The target is phospholipase D from the Bacteroidota/Chlorobiota group.

Target sequence: MEQISKAYFSPGDDCFNAVKQYLENAKTSLQICVFTISDNRISEIIKDLYHGGIDLRIITDNDKRFDEGSDIESLLKTGVRIKADDSNQHMHHKFAIIDNKIVLTGSFNWTRSASKVNYENMLVINHINTVNQYIIEFEKLWNKFNHISLNNNIKS

Starting minibinder sequence: SRTLEENIAFADAVLARLRELKAEGASSEVINSALDQLLNLEDRMPPEYKELFERYSDEGARIAKQ

The predicted pose of the binder on its target:
Amino acid sequence: MEQISKAYFSPGDDCFNAVKQYLENAKTSLQICVFTISDNRISEIIKDLYHGGIDLRIITDNDKRFDEGSDIESLLKTGVRIKADDSNQHMHHKFAIIDNKIVLTGSFNWTRSASKVNYENMLVINHINTVNQYIIEFEKLWNKFNHISLNNNIKS
Amino acid sequence: SRTLEENIAFADAVLARLRELKAEGASSEVINSALDQLLNLEDRMPPEYKELFERYSDEGARIAKQ
Repeated sequence: MEQISKAYFSPGDDCFNAVKQYLENAKTSLQICVFTISDNRISEIIKDLYHGGIDLRIITDNDKRFDEGSDIESLLKTGVRIKADDSNQHMHHKFAIIDNKIVLTGSFNWTRSASKVNYENMLVINHINTVNQYIIEFEKLWNKFNHISLNNNIKS
Repeated sequence: SRTLEENIAFADAVLARLRELKAEGASSEVINSALDQLLNLEDRMPPEYKELFERYSDEGARIAKQ
């Protein structure tokens, strides 16, 4: 496997294009742990992957779910499993794990403004020990946090 | 969905909101959340209206960066 260690920066489309490219090439699984998800273009890719049968799990911030322009309700309506912490603390990560082999991480929220107006960075890496550390973090949070759902307070 | 006229009215309203948020000293997070509505709108426009809504997006970005 070729080693990957590439950095991307915003403003500009480099971070978005990298997120798009890596998500679209996902084959088996995708764990998303991202503070804000509101870029409709990325959300459409996520929905397409879900309908294609990928093993997909999302952790996001409880408060950001209700922010103006958030795509979380749209993803819930599609059937995607989403968890969030029920405390007042922010889940402020911005990482994704693709096929248990590749991690995207950095400051880049999945929003249009992160590309258009913010100074952000994103690293893509496939170093196996590092990827395993992110898998452990994701699973820790997934086991700790509660499912969120449309139009009710059911948590499981 | 929305007619072209409704989308123009929405874009005008978002620009007005951005100007208010800047004048009130709102955080960049709040400003960018409003801006994201305008940027997402541009992406939904059919090709014949993309240039018009690019101008809205560029003005919104200019306000946010002030």

All structures and binding outcomes here are computed predictions, and none has been measured.

What's the verdict on D36E+L39F in the starting binder, the first parent?

Result: Unfavourable, with much weaker predicted binding. In the parent's helix 2, D36 hydrogen-bonds to target S38 and S113, while L39 rests against target R112, S113 and K116. The mutant has no reliable docked structure. Both replacements are larger and may overfill a close-fitting patch, though their effects cannot be separated. The parent is kept.

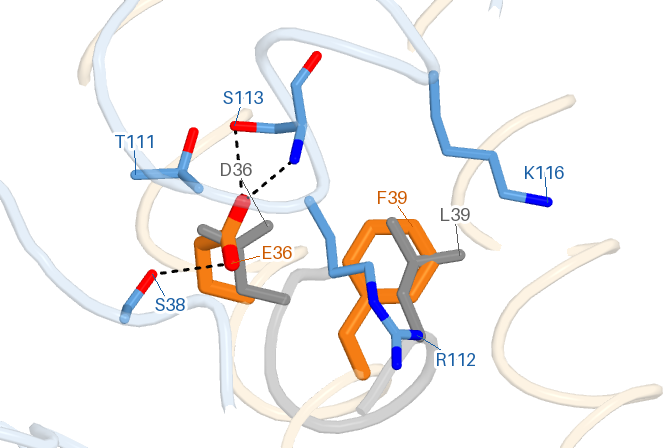
D36E+L39F near target S38, R112, S113 and K116, with old side chains gray, new ones orange and target residues blue. Each close-up shows one of several predicted models, with close polar atoms joined by dashes; only those that persist from model to model count as bonds in the text.

Would you rate S33G+D36L as positive, negative or null for affinity?

Result: Strongly negative, the model predicts, and the parent stays. On helix 2, S33 hydrogen-bonds to the backbone of target E68, and D36 to target S38 and S113. Neither glycine nor leucine has a side chain that can make such bonds, and glycine also tends to loosen a helix. Any of this could explain why the mutant cannot be placed confidently on the target.

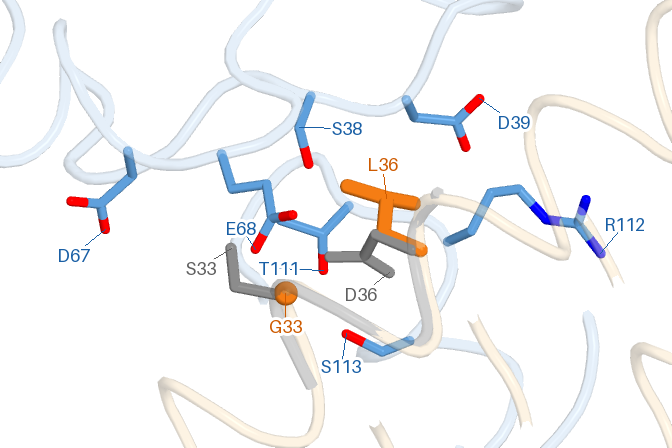
S33G+D36L overlaid on the parent's pose, near target S38, E68 and S113.

How would you describe the impact of E29A+N32V on binding?

Result: Very negative in the prediction, so neither helix 2 mutation is kept. E29 only grazes target F35 and K64, and A29 makes no lasting contact. N32 lies against target S113 and hydrogen-bonds to target N118, whereas V32 merely brushes S113. Further along, binder N40 gains a hydrogen bond to target R112, but binder D43 and R44 lose bonds to target R41 and N40, respectively. Losing the polar amide at 32 is a plausible cause, although it is not tested alone.

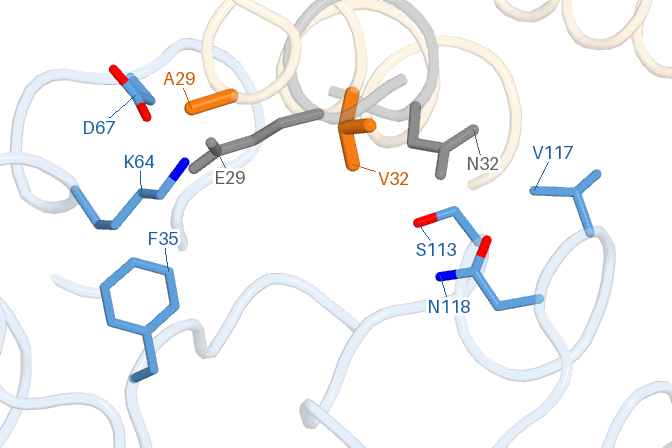
E29A+N32V near target F35, K64, S113 and N118.

Would L39T+D58V be a gain or a loss for binding to the target?

Result: A large predicted loss, leaving the parent in place. Both original residues hold target K116: L39 on helix 2 through nonpolar contact, and D58 on helix 3 through a salt bridge. Threonine offers less nonpolar surface and valine has no charge, so the mutant may lose both kinds of grip. No dependable complex emerges.

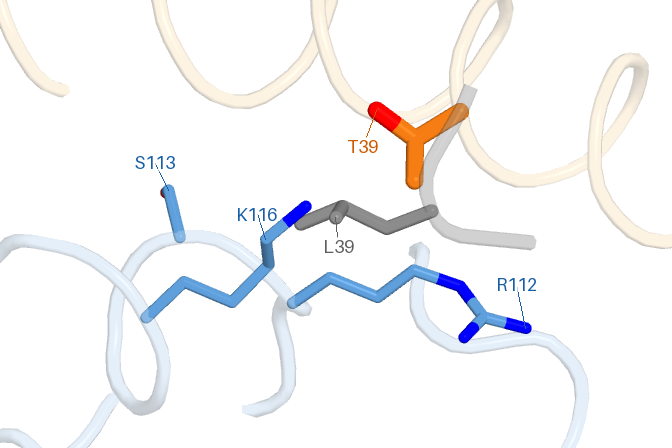
L39T near target R112, S113 and K116.

What outcome would you predict for I31A on complex formation?

Result: Complex formation is predicted to be heavily disfavoured, and I31 stays. This helix 2 residue has no persistent contact with the target, yet the mutant yields no trustworthy pose. The contacts do not explain this; perhaps isoleucine supports the binder's own fold.

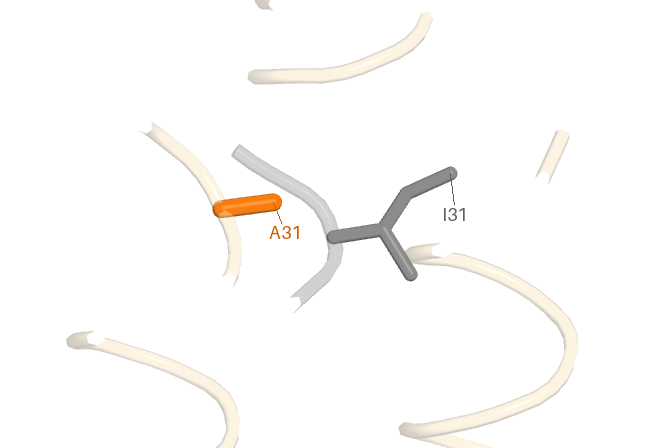
I31A, with no target residue close enough to be drawn.

Is binding preserved, improved or reduced following S57V?

Result: Sharply reduced, by prediction, so the parent is unchanged. S57 on helix 3 makes only glancing contact with target K116, and the valine mutant has no convincing docked position. So light a contact says little about why, though valine's branched side chain might crowd its neighbours or strain the helix.

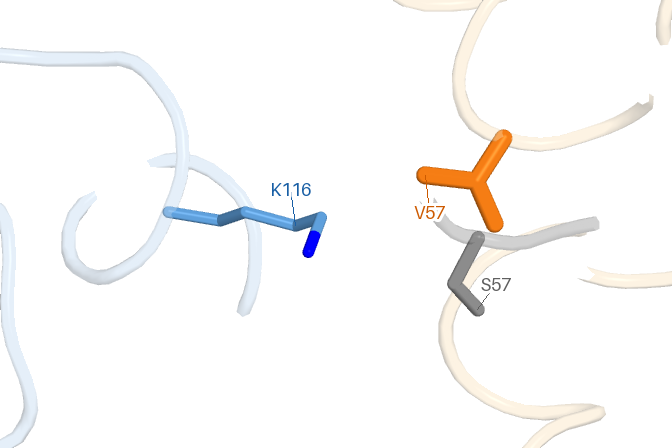
S57V near target K116.

What's the verdict on E42K?

Result: Unfavourable, with far weaker binding expected, and E42 is retained. This helix 2 glutamate sits at the fringe of target R112, with target K116 also nearby. Lysine brings a positive charge toward these positive side chains, and repulsion may be why the model cannot settle on a complex.

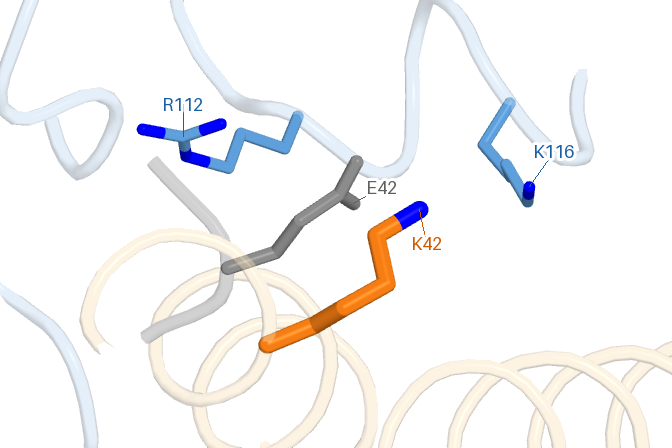
E42K near target R112 and K116.

Is A34S+N40D positive, negative or null for affinity?

Result: Strongly negative, as modelled, and both helix 2 mutations are dropped. A34 has no stable target contact, but binder N40 hydrogen-bonds to the backbone of target S38 and N40. The mutant gives no reliable pose. Aspartate lacks the amide's donor group and adds negative charge near target D39, which makes it the likelier culprit, though A34S may contribute.

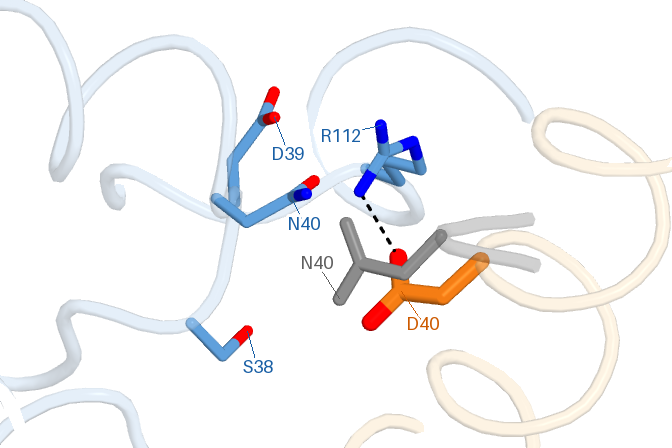
N40D near target S38, D39, N40 and R112.

How would you describe the impact of Q37R+L39M?

Result: Very negative for predicted binding, so the parent stands. On helix 2, Q37 lies along target E68 and hydrogen-bonds to it, while L39 meets target R112, S113 and K116. Arginine could in principle pair with E68, and methionine is nonpolar like leucine, yet no confident complex forms. Shape may matter more here than broad chemical class, but either mutation could be responsible.

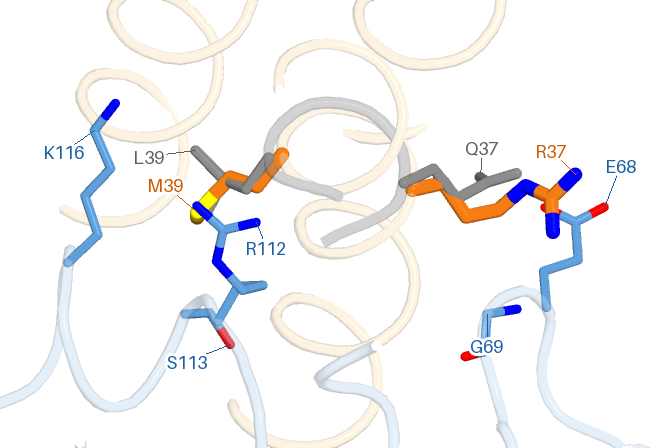
Q37R+L39M near target E68, R112, S113 and K116.

Would L39Y+K65R be a gain or a loss?

Result: A large loss in computed binding, and neither is carried forward. On helix 2, Y39 keeps leucine's contacts with target R112 and K116 but not S113. On helix 3, R65 gives up the contact that K65 makes with target V117. Binder E29 now meets target F35, but binder D36, N40 and D43 lose bonds to target S38, N40 and R41, respectively. The bulky ring may shift helix 2, though K65R could share the blame.

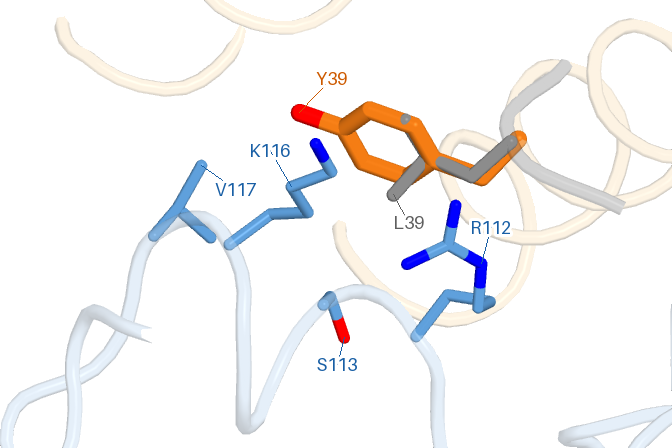
L39Y near target R112, S113, K116 and V117.

What would you predict for complex formation with Q37M?

Result: It is predicted to be disfavoured, and the parent is kept. Q37 on helix 2 both hydrogen-bonds to target E68 and nestles against it, whereas M37 hardly reaches it. The likely cost is giving up the hydrogen bond with no close fit to compensate.

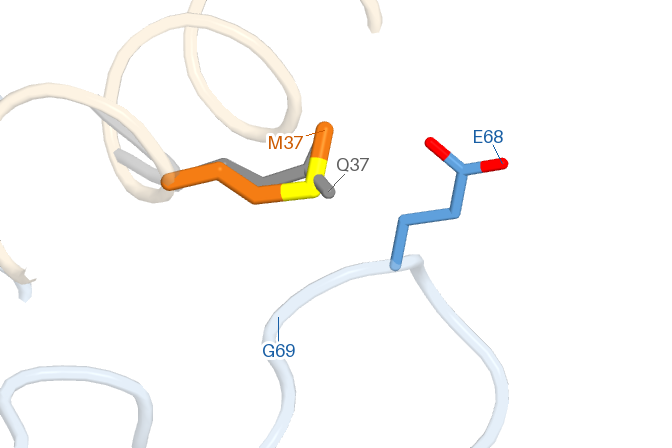
Q37M near target E68 and G69.

Does N40S preserve, improve or reduce binding?

Result: It reduces predicted binding, so asparagine stays. Serine at this helix 2 position loses the hydrogen bonds to the backbone of target S38 and N40 and only skims target R112. Binder D43 gains a hydrogen bond to target N40 and moves away from target D39, but loses its salt bridge to target R41; binder D36 also lets go of target S38. Serine is probably too short to reach the loop as the amide does.

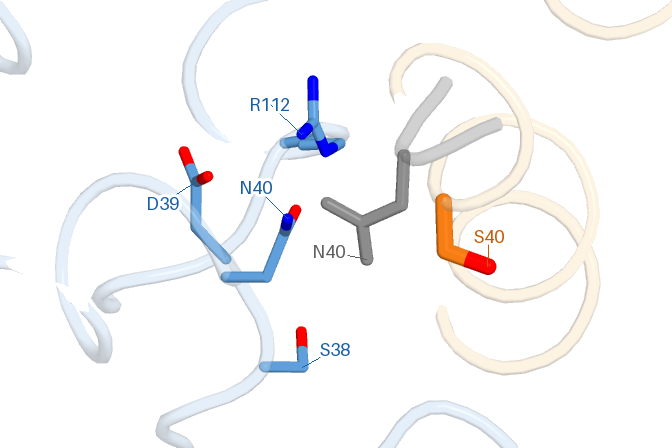
N40S near target S38, D39, N40 and R112.

What's the verdict on E29L+A34Y?

Result: Neutral, with predicted binding about unchanged, and the parent is not replaced. On helix 2, E29 lightly touches target F35 and K64, and L29 only K64. Neither A34 nor Y34 engages the target steadily, and binder L39 slips off target S113. Both mutated positions appear peripheral, which would explain their tolerance of such different side chains.

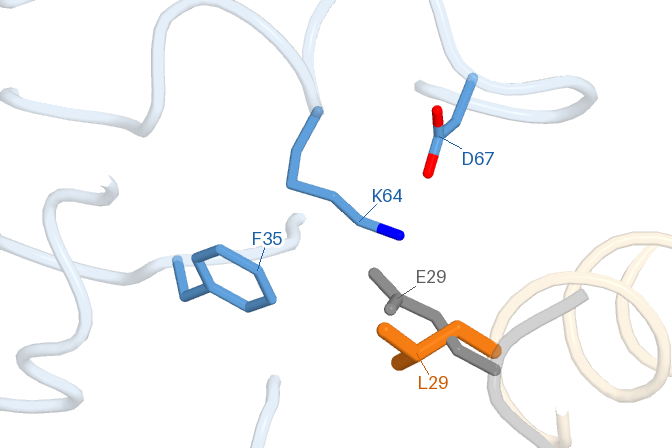
E29L near target F35, K64 and D67.

How would you rate A61Y for affinity: positive, negative or null?

Result: Strongly negative in the model, and A61 remains. This small helix 3 side chain sits directly against target K116. There is probably no room for a tyrosine ring, and the mutant cannot be docked with confidence.

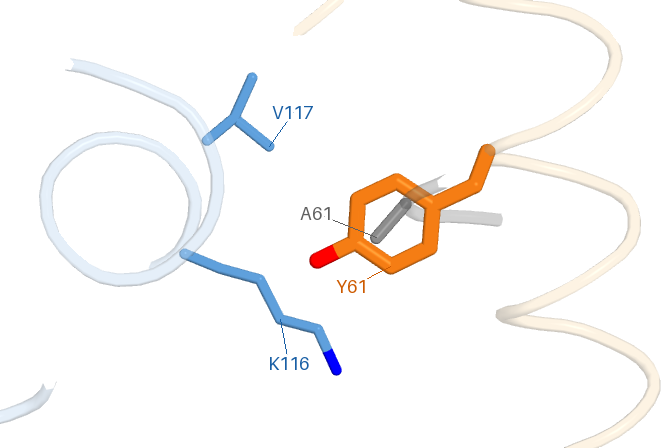
A61Y near target K116 and V117.

How would you describe the impact of D58Y on binding?

Result: Very negative, according to the prediction, so the parent carries on. Tyrosine removes the helix 3 carboxylate that forms a salt bridge with target K116, and no credible pose remains. Together with L39T+D58V, this suggests that the charge pair matters.

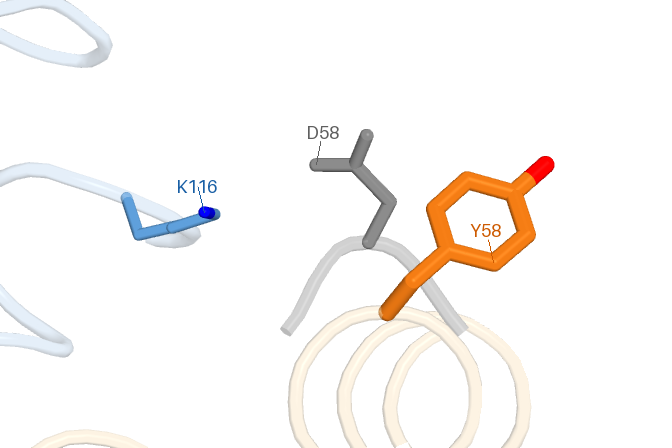
D58Y near target K116.

Would S33V be a gain or a loss?

Result: A large predicted loss, and it is not adopted. S33 on helix 2 hydrogen-bonds to the backbone of target E68, while the valine mutant finds no reliable placement. Valine is nonpolar and branches right beside the helix backbone, so it may crowd the target loop while offering it no polar partner.

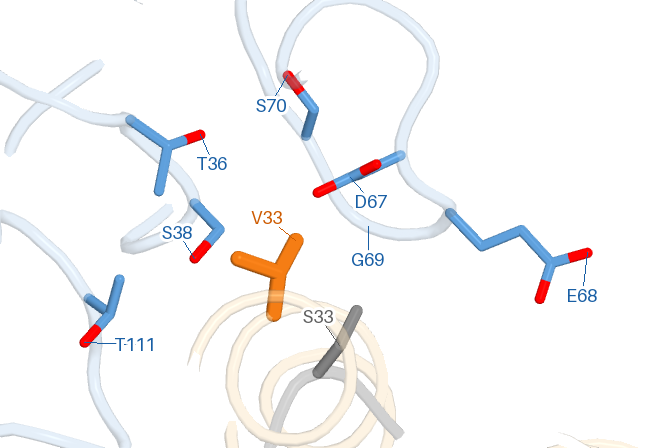
S33V near target S38, D67, E68 and G69.

What outcome would you predict for S33Q+Q37L on complex formation?

Result: Complex formation is predicted to be favoured, and this mutant becomes the parent. On helix 2, Q33 trades serine's hydrogen bond to the target E68 backbone for close contact with target D67. L37 loses glutamine's hydrogen bond but stays snug against E68, as M37 did not. Binder D36 also loses its bond to target S38. A better fit along the loop may outweigh the lost bonds, but neither mutation can be credited alone.

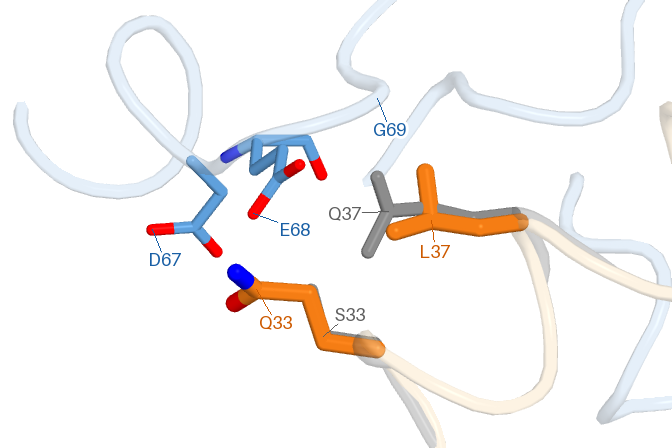
S33Q+Q37L near target D67, E68 and G69.

Is binding preserved, improved or reduced when D43W is added to this parent?

Result: Improved, the model predicts, and the mutation is kept. D43 on helix 2 forms salt bridges with target R41 and R112 but sits close to the like charge of target D39. W43 instead lies across target N40, R41 and E44. Binder R44 gains contact with target N40 and a salt bridge to target E44, and the binder L39 backbone gains a hydrogen bond to target R112. Meanwhile, L39 leaves target S113, and binder E42 loses a salt bridge to R112. The broad ring and the relief of repulsion probably more than repay the lost charge pairs.

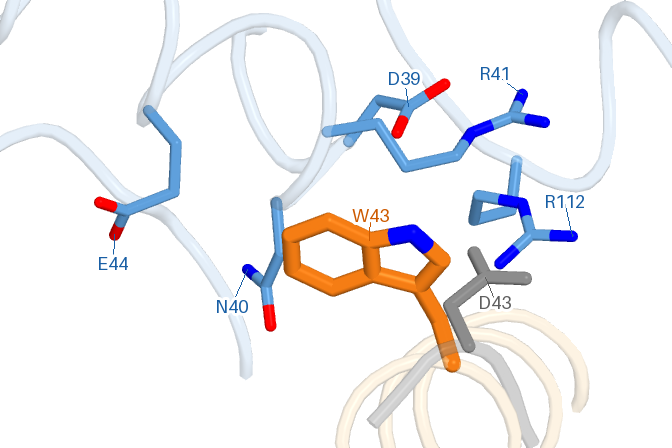
D43W near target D39, N40, R41, E44 and R112.

The best design overall is S33Q+Q37L+D43W, with a confidently modelled interface and much better predicted binding than the start.

Final sequence: SRTLEENIAFADAVLARLRELKAEGASSEVINQALDLLLNLEWRMPPEYKELFERYSDEGARIAKQ

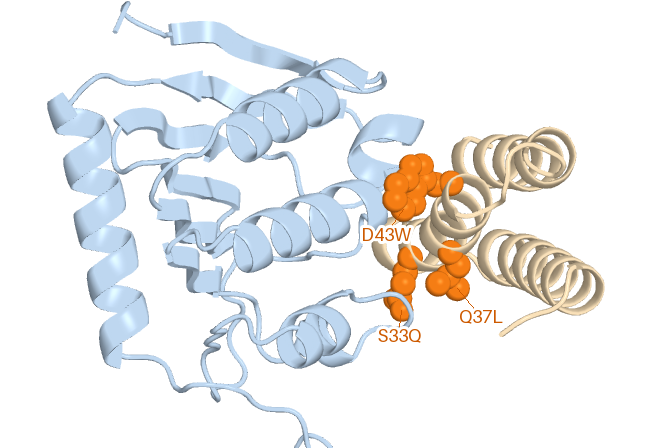
The whole final complex, with the target pale blue, the binder pale orange and the side chains that differ from the start as orange spheres.

What does this target want from a binder?

The predictions favour a helix 2 with polar side chains in its middle: N32 for target N118, D36 for target S113, and N40 for the backbone of target S38 and N40. They favour leucine at 39 against target R112 and K116, with helix 3 adding a negative charge at 58 and a small residue at 61 beside K116. Binder L35 and K65 cover target V117, and binder R17 pairs with target E68. The predicted gains come from Q33 and L37 together along target D67 and E68, and from tryptophan at 43 against target N40, R41 and E44.

The predictions disfavour positive charge at 42, bulk at 61, valine at 33 or 57, methionine at 37, serine at 40, tyrosine at 58 and alanine at 31. Every mutant altering 32, 36 or 39 also fares much worse, though always with a second mutation present. Positions 29 and 34 appear to leave the most freedom.